# Editing an antibody against a winged helix-turn-helix protein

The target is a winged helix-turn-helix domain-containing protein from Chloroflexota.

Target sequence: MVDKRRDSINEKKIMAQHPDPKKKGVRISQEKYDIMRAAILEALHEHPQLKFQELAKIVEEKLSGRFDGSILWYMTAVKLDMEVKKEIERVPGTRPHLLRLVKS

Starting antibody Fv (heavy chain H: and light chain L:, each numbered sequentially): VH: QITLKESGPTLVKPTQTLTLTCTFSGFSFDTDKTIVSWIRQPPGKALEWLASINYFGIEENNPSLKSRLTVTKDTSKNQVVLTMTNMDPVDTATYYCARSRLEFLLILRFDVWGQGTLVTVSS VL: DIQMTQSPSSLSTSVGDRVTITCRASQGISNFLAWYQQKPGKAPKLLIYAADKLESGVASRFSGSGSGTDFTFTISSLQPEDVATYFCQQYLREPPTFGQGTKLEIK

All structures and binding outcomes here are computed predictions, not experimental measurements.

## The heavy-chain loops and CDR-L1

Design 1. Would H:Y55F make the binder better?

Prediction: Probably not; it looks worse than the starting design. H:Y55 in CDR-H2 has no steady target contact, and the edit removes only its hydroxyl. The variant cannot be placed reliably on the target, and the contacts do not explain the loss.

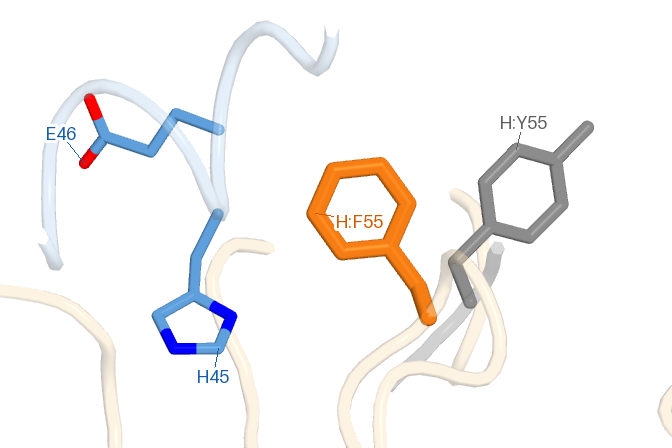
H:Y55F beside target H45 and E46, with the old side chain gray, the new one orange and target residues blue. The close-ups each come from a single predicted structure, whose polar contacts are dashed; only those that persist from model to model count as bonds in the text.

Design 2. Is binding better after H:E103K and H:I107G, or not?

Prediction: No, it is expected to be worse. In CDR-H3, the H:E103 backbone hydrogen-bonds to target E42, while H:I107 rests against target E42 and H45. The new contacts are uncertain. Glycine removes a packing side chain and may loosen the loop, but the charge reversal could also contribute.

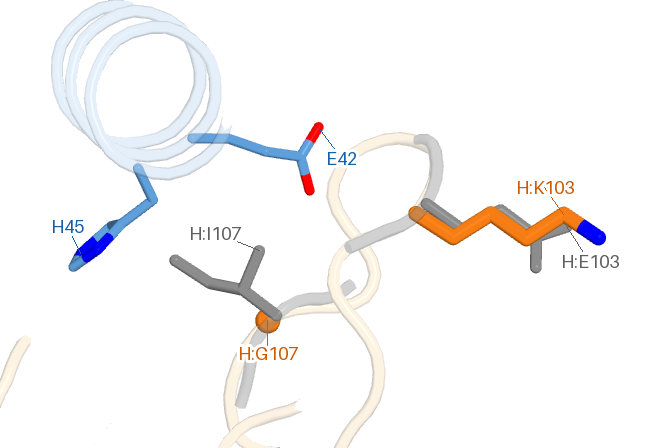
H:I107G and H:E103K with target E42 and H45.

Design 3. How should the variant with H:F56V and L:S30G rank against the running best?

Prediction: Below it. H:F56 lies against target P48, and the backbone of L:S30 in CDR-L1 hydrogen-bonds to target E31. No dependable arrangement emerges afterward. Valine may be too short to cover the proline, or glycine may make its loop too flexible.

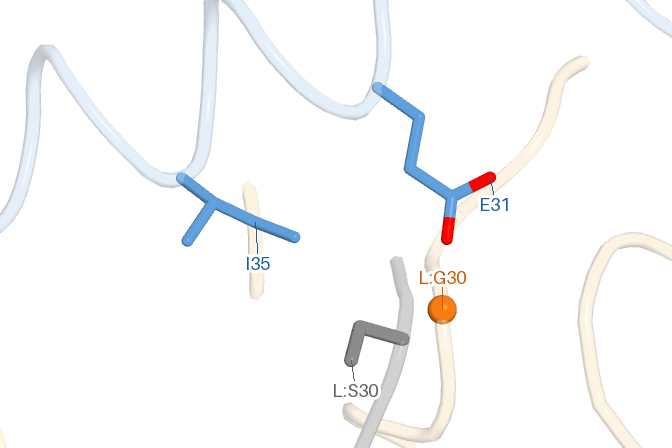
L:S30G with target E31 and I35.

Design 4. Is the H:N54Y variant likely to gain or lose affinity?

Prediction: Likely to lose a great deal. H:N54 in CDR-H2 both hydrogen-bonds to target H45 and sits against it. Where the tyrosine settles is unclear; its larger ring may fit poorly among the loop's present neighbours.

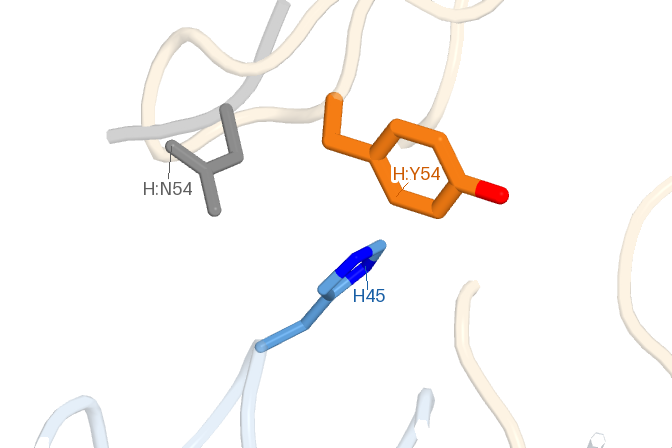
H:N54Y with target H45.

Design 5. Are H:N54A and H:F104E worth making?

Prediction: Probably not; binding is predicted to fall. Alanine cannot supply an asparagine's side-chain hydrogen bond to target H45. H:F104 bonds through its backbone to target E42, so glutamate there may bring like charges together. Without a reliable model of the complex, both explanations are tentative.

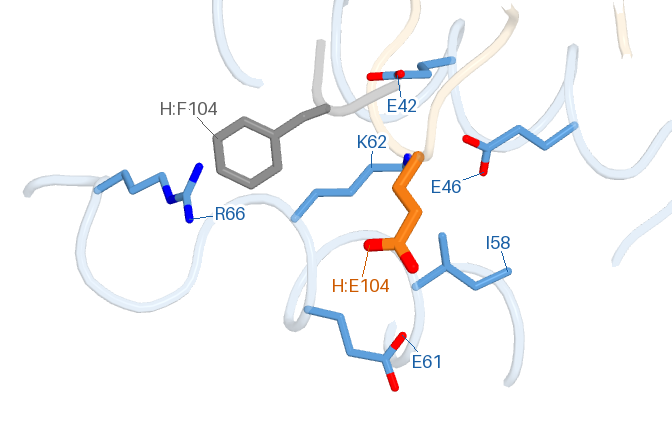
H:F104E laid onto the earlier pose, with target residues including E42, E46 and K62.

Design 6. Would you expect H:F56Y and H:L102T to destabilise the complex?

Prediction: Yes, probably severely. Beforehand, H:F56 covers target P48, and H:L102 in CDR-H3 leans on target H45 and E46. The variant's placement is unresolved. The shorter, more polar threonine may give up useful packing, though its effect cannot be separated from the tyrosine's.

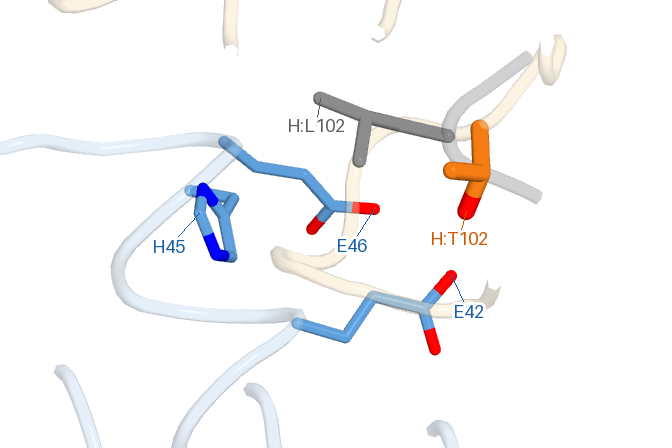
H:L102T overlaid on the earlier pose, with target E42, H45 and E46.

## CDR-L3 and the target helix

Design 7. Would L:L92K improve the binder?

Prediction: Probably not; it looks far worse. L:L92 nestles against target D34 and I35, whereas the lysine variant finds no convincing position. Although lysine could in principle pair with the aspartate, the result suggests that nonpolar contact with the isoleucine matters more.

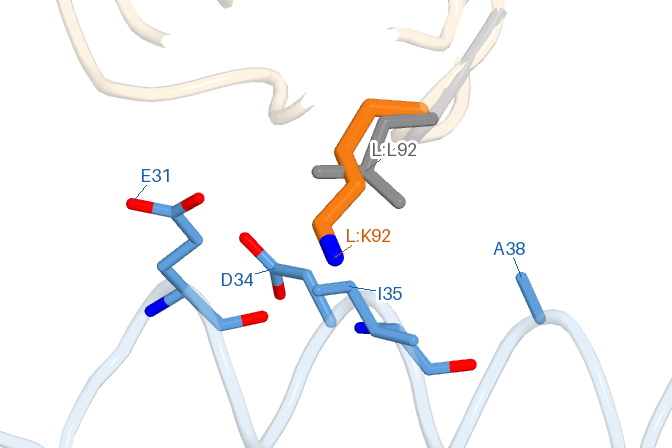
L:L92K overlaid on the earlier pose, with target E31, D34, I35 and A38.

## CDR-H2 around target H45

Design 8. Is binding better after H:N54Y and H:E59T, or not?

Prediction: No, it is computed to be far worse. Originally H:N54 hydrogen-bonds to target H45, and the H:E59 backbone to target S104; the new contacts cannot be assigned. H:N54Y alone already causes a large predicted loss, so this says little about threonine.

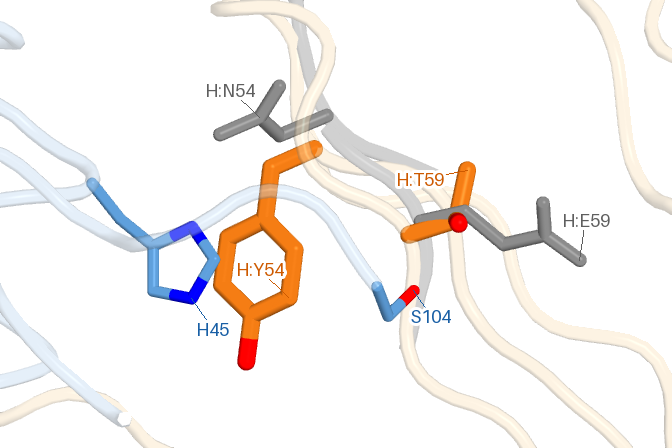
H:N54Y and H:E59T laid onto the earlier pose, with target H45 and S104.

Design 9. How should the variant with H:N54Y and H:F56R rank against the running best?

Prediction: Far above it, and it replaces the starting design as the running best. H:Y54 rests on target H45 without the former hydrogen bond. H:R56 keeps the contact with target P48 and adds hydrogen bonds to the backbone of target H45 and E46. Elsewhere, H:K33 gains a salt bridge to target E46, H:I58 meets target H45, and H:L102 reaches target E42.

Arginine plausibly suits this spot because its long stem can lie along the proline while its tip donates hydrogen bonds to carbonyls near the helix end. Since H:N54Y alone fares badly, H:F56R makes the difference in this pairing, although arginine is not tested alone.

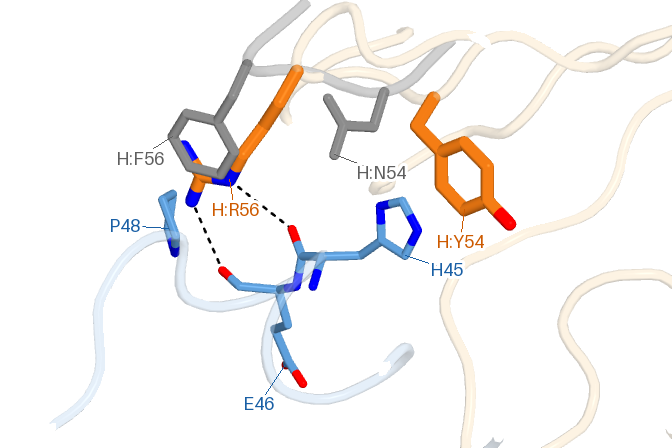
H:F56R and H:N54Y with target H45, E46 and P48.

## Both chains along the target helix

Design 10. Is a variant with H:I58T, H:F104T and L:L92F likely to gain or lose affinity?

Prediction: Likely to lose heavily. In the running best, H:I58 touches target H45 and L101, the H:F104 backbone bonds to target E42, and L:L92 contacts target D34 and I35. The variant has no trustworthy binding geometry. The threonines may offer too little nonpolar surface, or phenylalanine may crowd the helix.

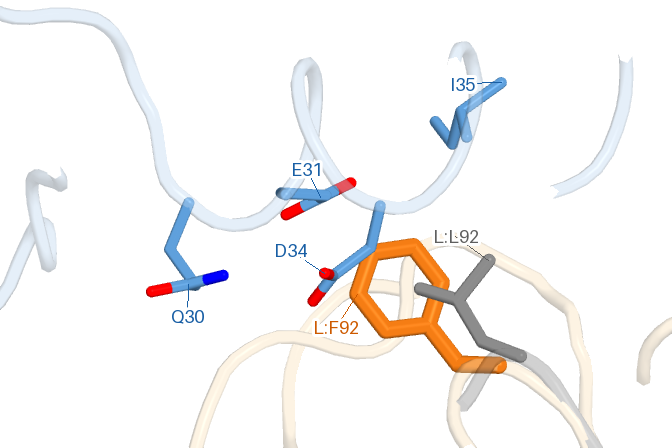
L:L92F overlaid on the earlier pose, with target Q30, E31, D34 and I35.

Design 11. Are H:L105F, L:G28P and L:S30G worth making?

Prediction: Probably not; weaker binding is expected. H:F105 keeps contact with target A39 and reaches target K62 and L63, but lacks leucine's contact with target A38 and its backbone hydrogen bond to target E42. L:P28 sits more firmly against target E31. L:G30 retains the backbone bond to target E31 but loses serine's packing there and on target I35.

Elsewhere, H:E60 gains a hydrogen bond and packing with target H45, and H:L106 meets target A38. However, H:R56 loses its bond to the target H45 backbone, and H:L102 leaves target E42. The added contacts apparently do not repay the lost ones.

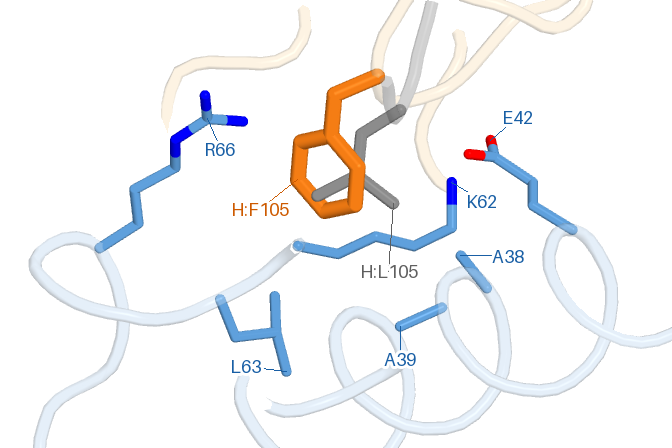
H:L105F with target A38, A39, E42, K62, L63 and R66.

## CDR-H2 and the CDR1 loops

Design 12. Would you expect H:V36L, H:Y55F and H:E59K to destabilise the complex?

Prediction: No, it is likely stabilised, and all three edits enter the running best. Position H:36 in CDR-H1 has no steady target contact before or after, H:55 still only grazes target H45 and E46, and H:59 loses a faint contact with target S104. These contacts do not explain the gain. No single edit earns the credit, and H:Y55F alone is unfavourable in the starting design.

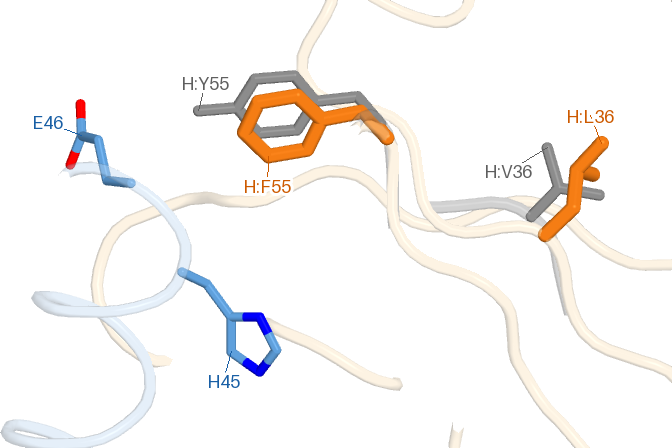
H:Y55F and H:V36L with target H45 and E46.

Design 13. Would H:F55Y, H:R56F and H:K59T make the binder better?

Prediction: Probably not; it looks much worse. H:F55 and H:K59 have little or no target contact, while H:R56 bonds to the backbone of target H45 and E46. The variant cannot be positioned with confidence. Phenylalanine's side chain cannot donate those hydrogen bonds, which is a plausible cause, though not an isolated one.

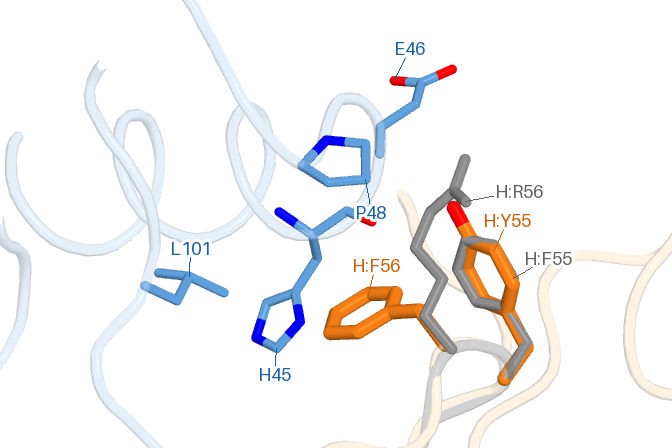
H:R56F and H:F55Y laid onto the earlier pose, with target H45, E46, P48 and L101.

Design 14. Is binding better after H:Y54F, or not?

Prediction: Not better; it is modelled as about unchanged, so tyrosine stays. Either ring lies against target H45, suggesting that the hydroxyl adds little. H:I58 loses contact with target L101 at no evident cost.

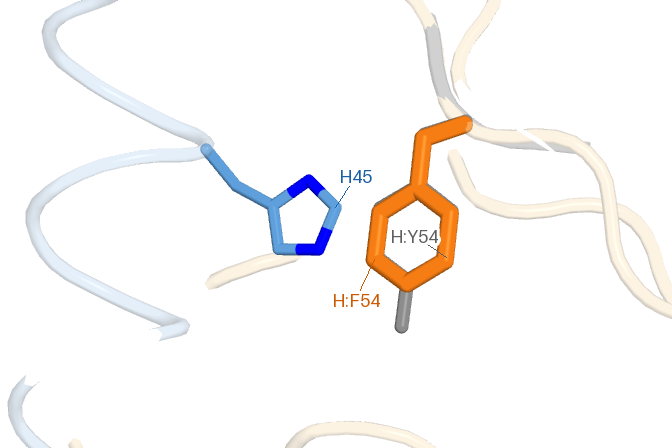
H:Y54F with target H45.

Design 15. How should the variant with H:Y54D and L:I29H rank against the running best?

Prediction: Far below it. H:Y54 rests against target H45, while L:I29 merely brushes target E31; their replacements' contacts are undetermined. Aspartate trades a ring for a negative charge near an acidic stretch of the target, and histidine might disturb the shape of CDR-L1. Either could be responsible.

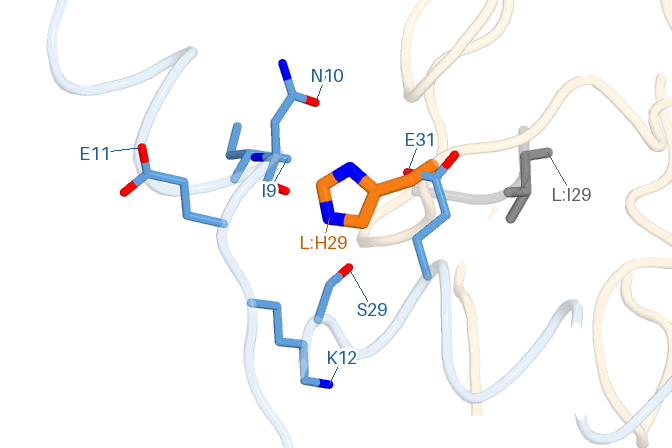
L:I29H overlaid on the earlier pose, with target residues including K12, S29 and E31.

Design 16. Is the H:E60Y variant likely to gain or lose affinity?

Prediction: Likely to gain, and it becomes the running best. H:E60 in CDR-H2 has no lasting target contact, whereas H:Y60 both hydrogen-bonds to target H45 and presses against it. As this is the only edit, the gain plausibly comes from a side chain that offers a ring and a polar group together.

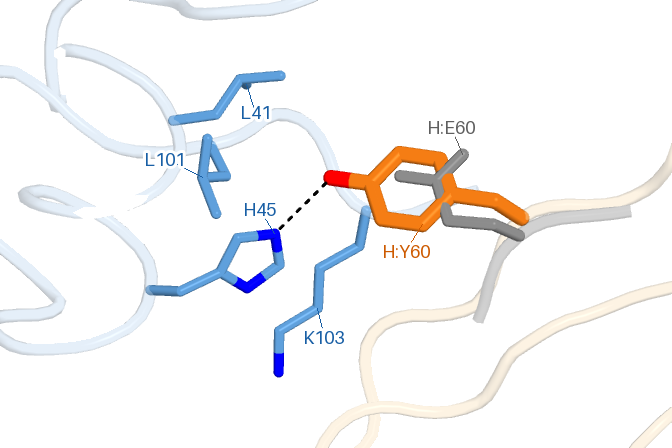
H:E60Y with target L41, H45, L101 and K103.

## The whole interface

Design 16 is the overall best, with a confidently modelled interface and far better predicted binding than the start. It carries H:V36L, H:N54Y, H:Y55F, H:F56R, H:E59K and H:E60Y, with the light chain unchanged.

Final sequences: VH: QITLKESGPTLVKPTQTLTLTCTFSGFSFDTDKTILSWIRQPPGKALEWLASIYFRGIKYNNPSLKSRLTVTKDTSKNQVVLTMTNMDPVDTATYYCARSRLEFLLILRFDVWGQGTLVTVSS VL: DIQMTQSPSSLSTSVGDRVTITCRASQGISNFLAWYQQKPGKAPKLLIYAADKLESGVASRFSGSGSGTDFTFTISSLQPEDVATYFCQQYLREPPTFGQGTKLEIK

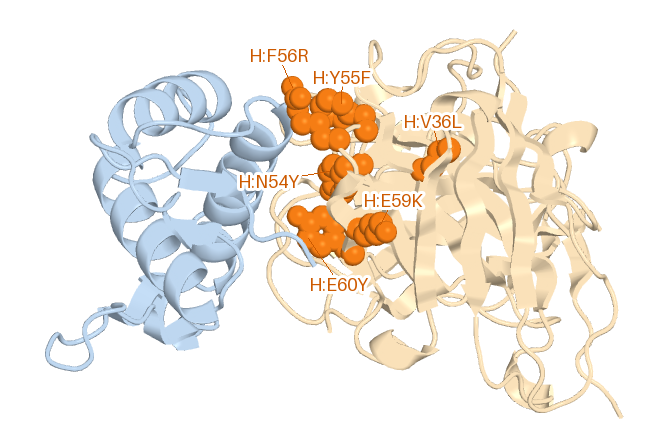
The final complex, with the target pale blue, the binder pale orange and side chains that differ from the start as orange spheres.

Around target H45 and E46, the predictions favor arginine at H:56 to bond to the backbone, tyrosine at H:60, and tyrosine or phenylalanine at H:54 when that arginine is present. H:K33 supplies a positive partner for target E46.

Along the helix, they favor keeping nonpolar side chains at H:58, H:102, H:104, H:105, H:107 and L:92, together with the CDR-H3 backbone bonds to target E42. Of these positions, only L:92 is tested alone. The final model also has salt bridges from L:R93 to target D34 and from L:E94 to target R37, neither probed by an edit.

The predictions argue against lysine at L:92 and against pairing H:Y54 with H:F56. More tentatively, because the edits come in groups, they discourage acidic residues at H:54 or H:104, a bulky ring at H:105, and small or polar replacements for the nonpolar residues lining the helix.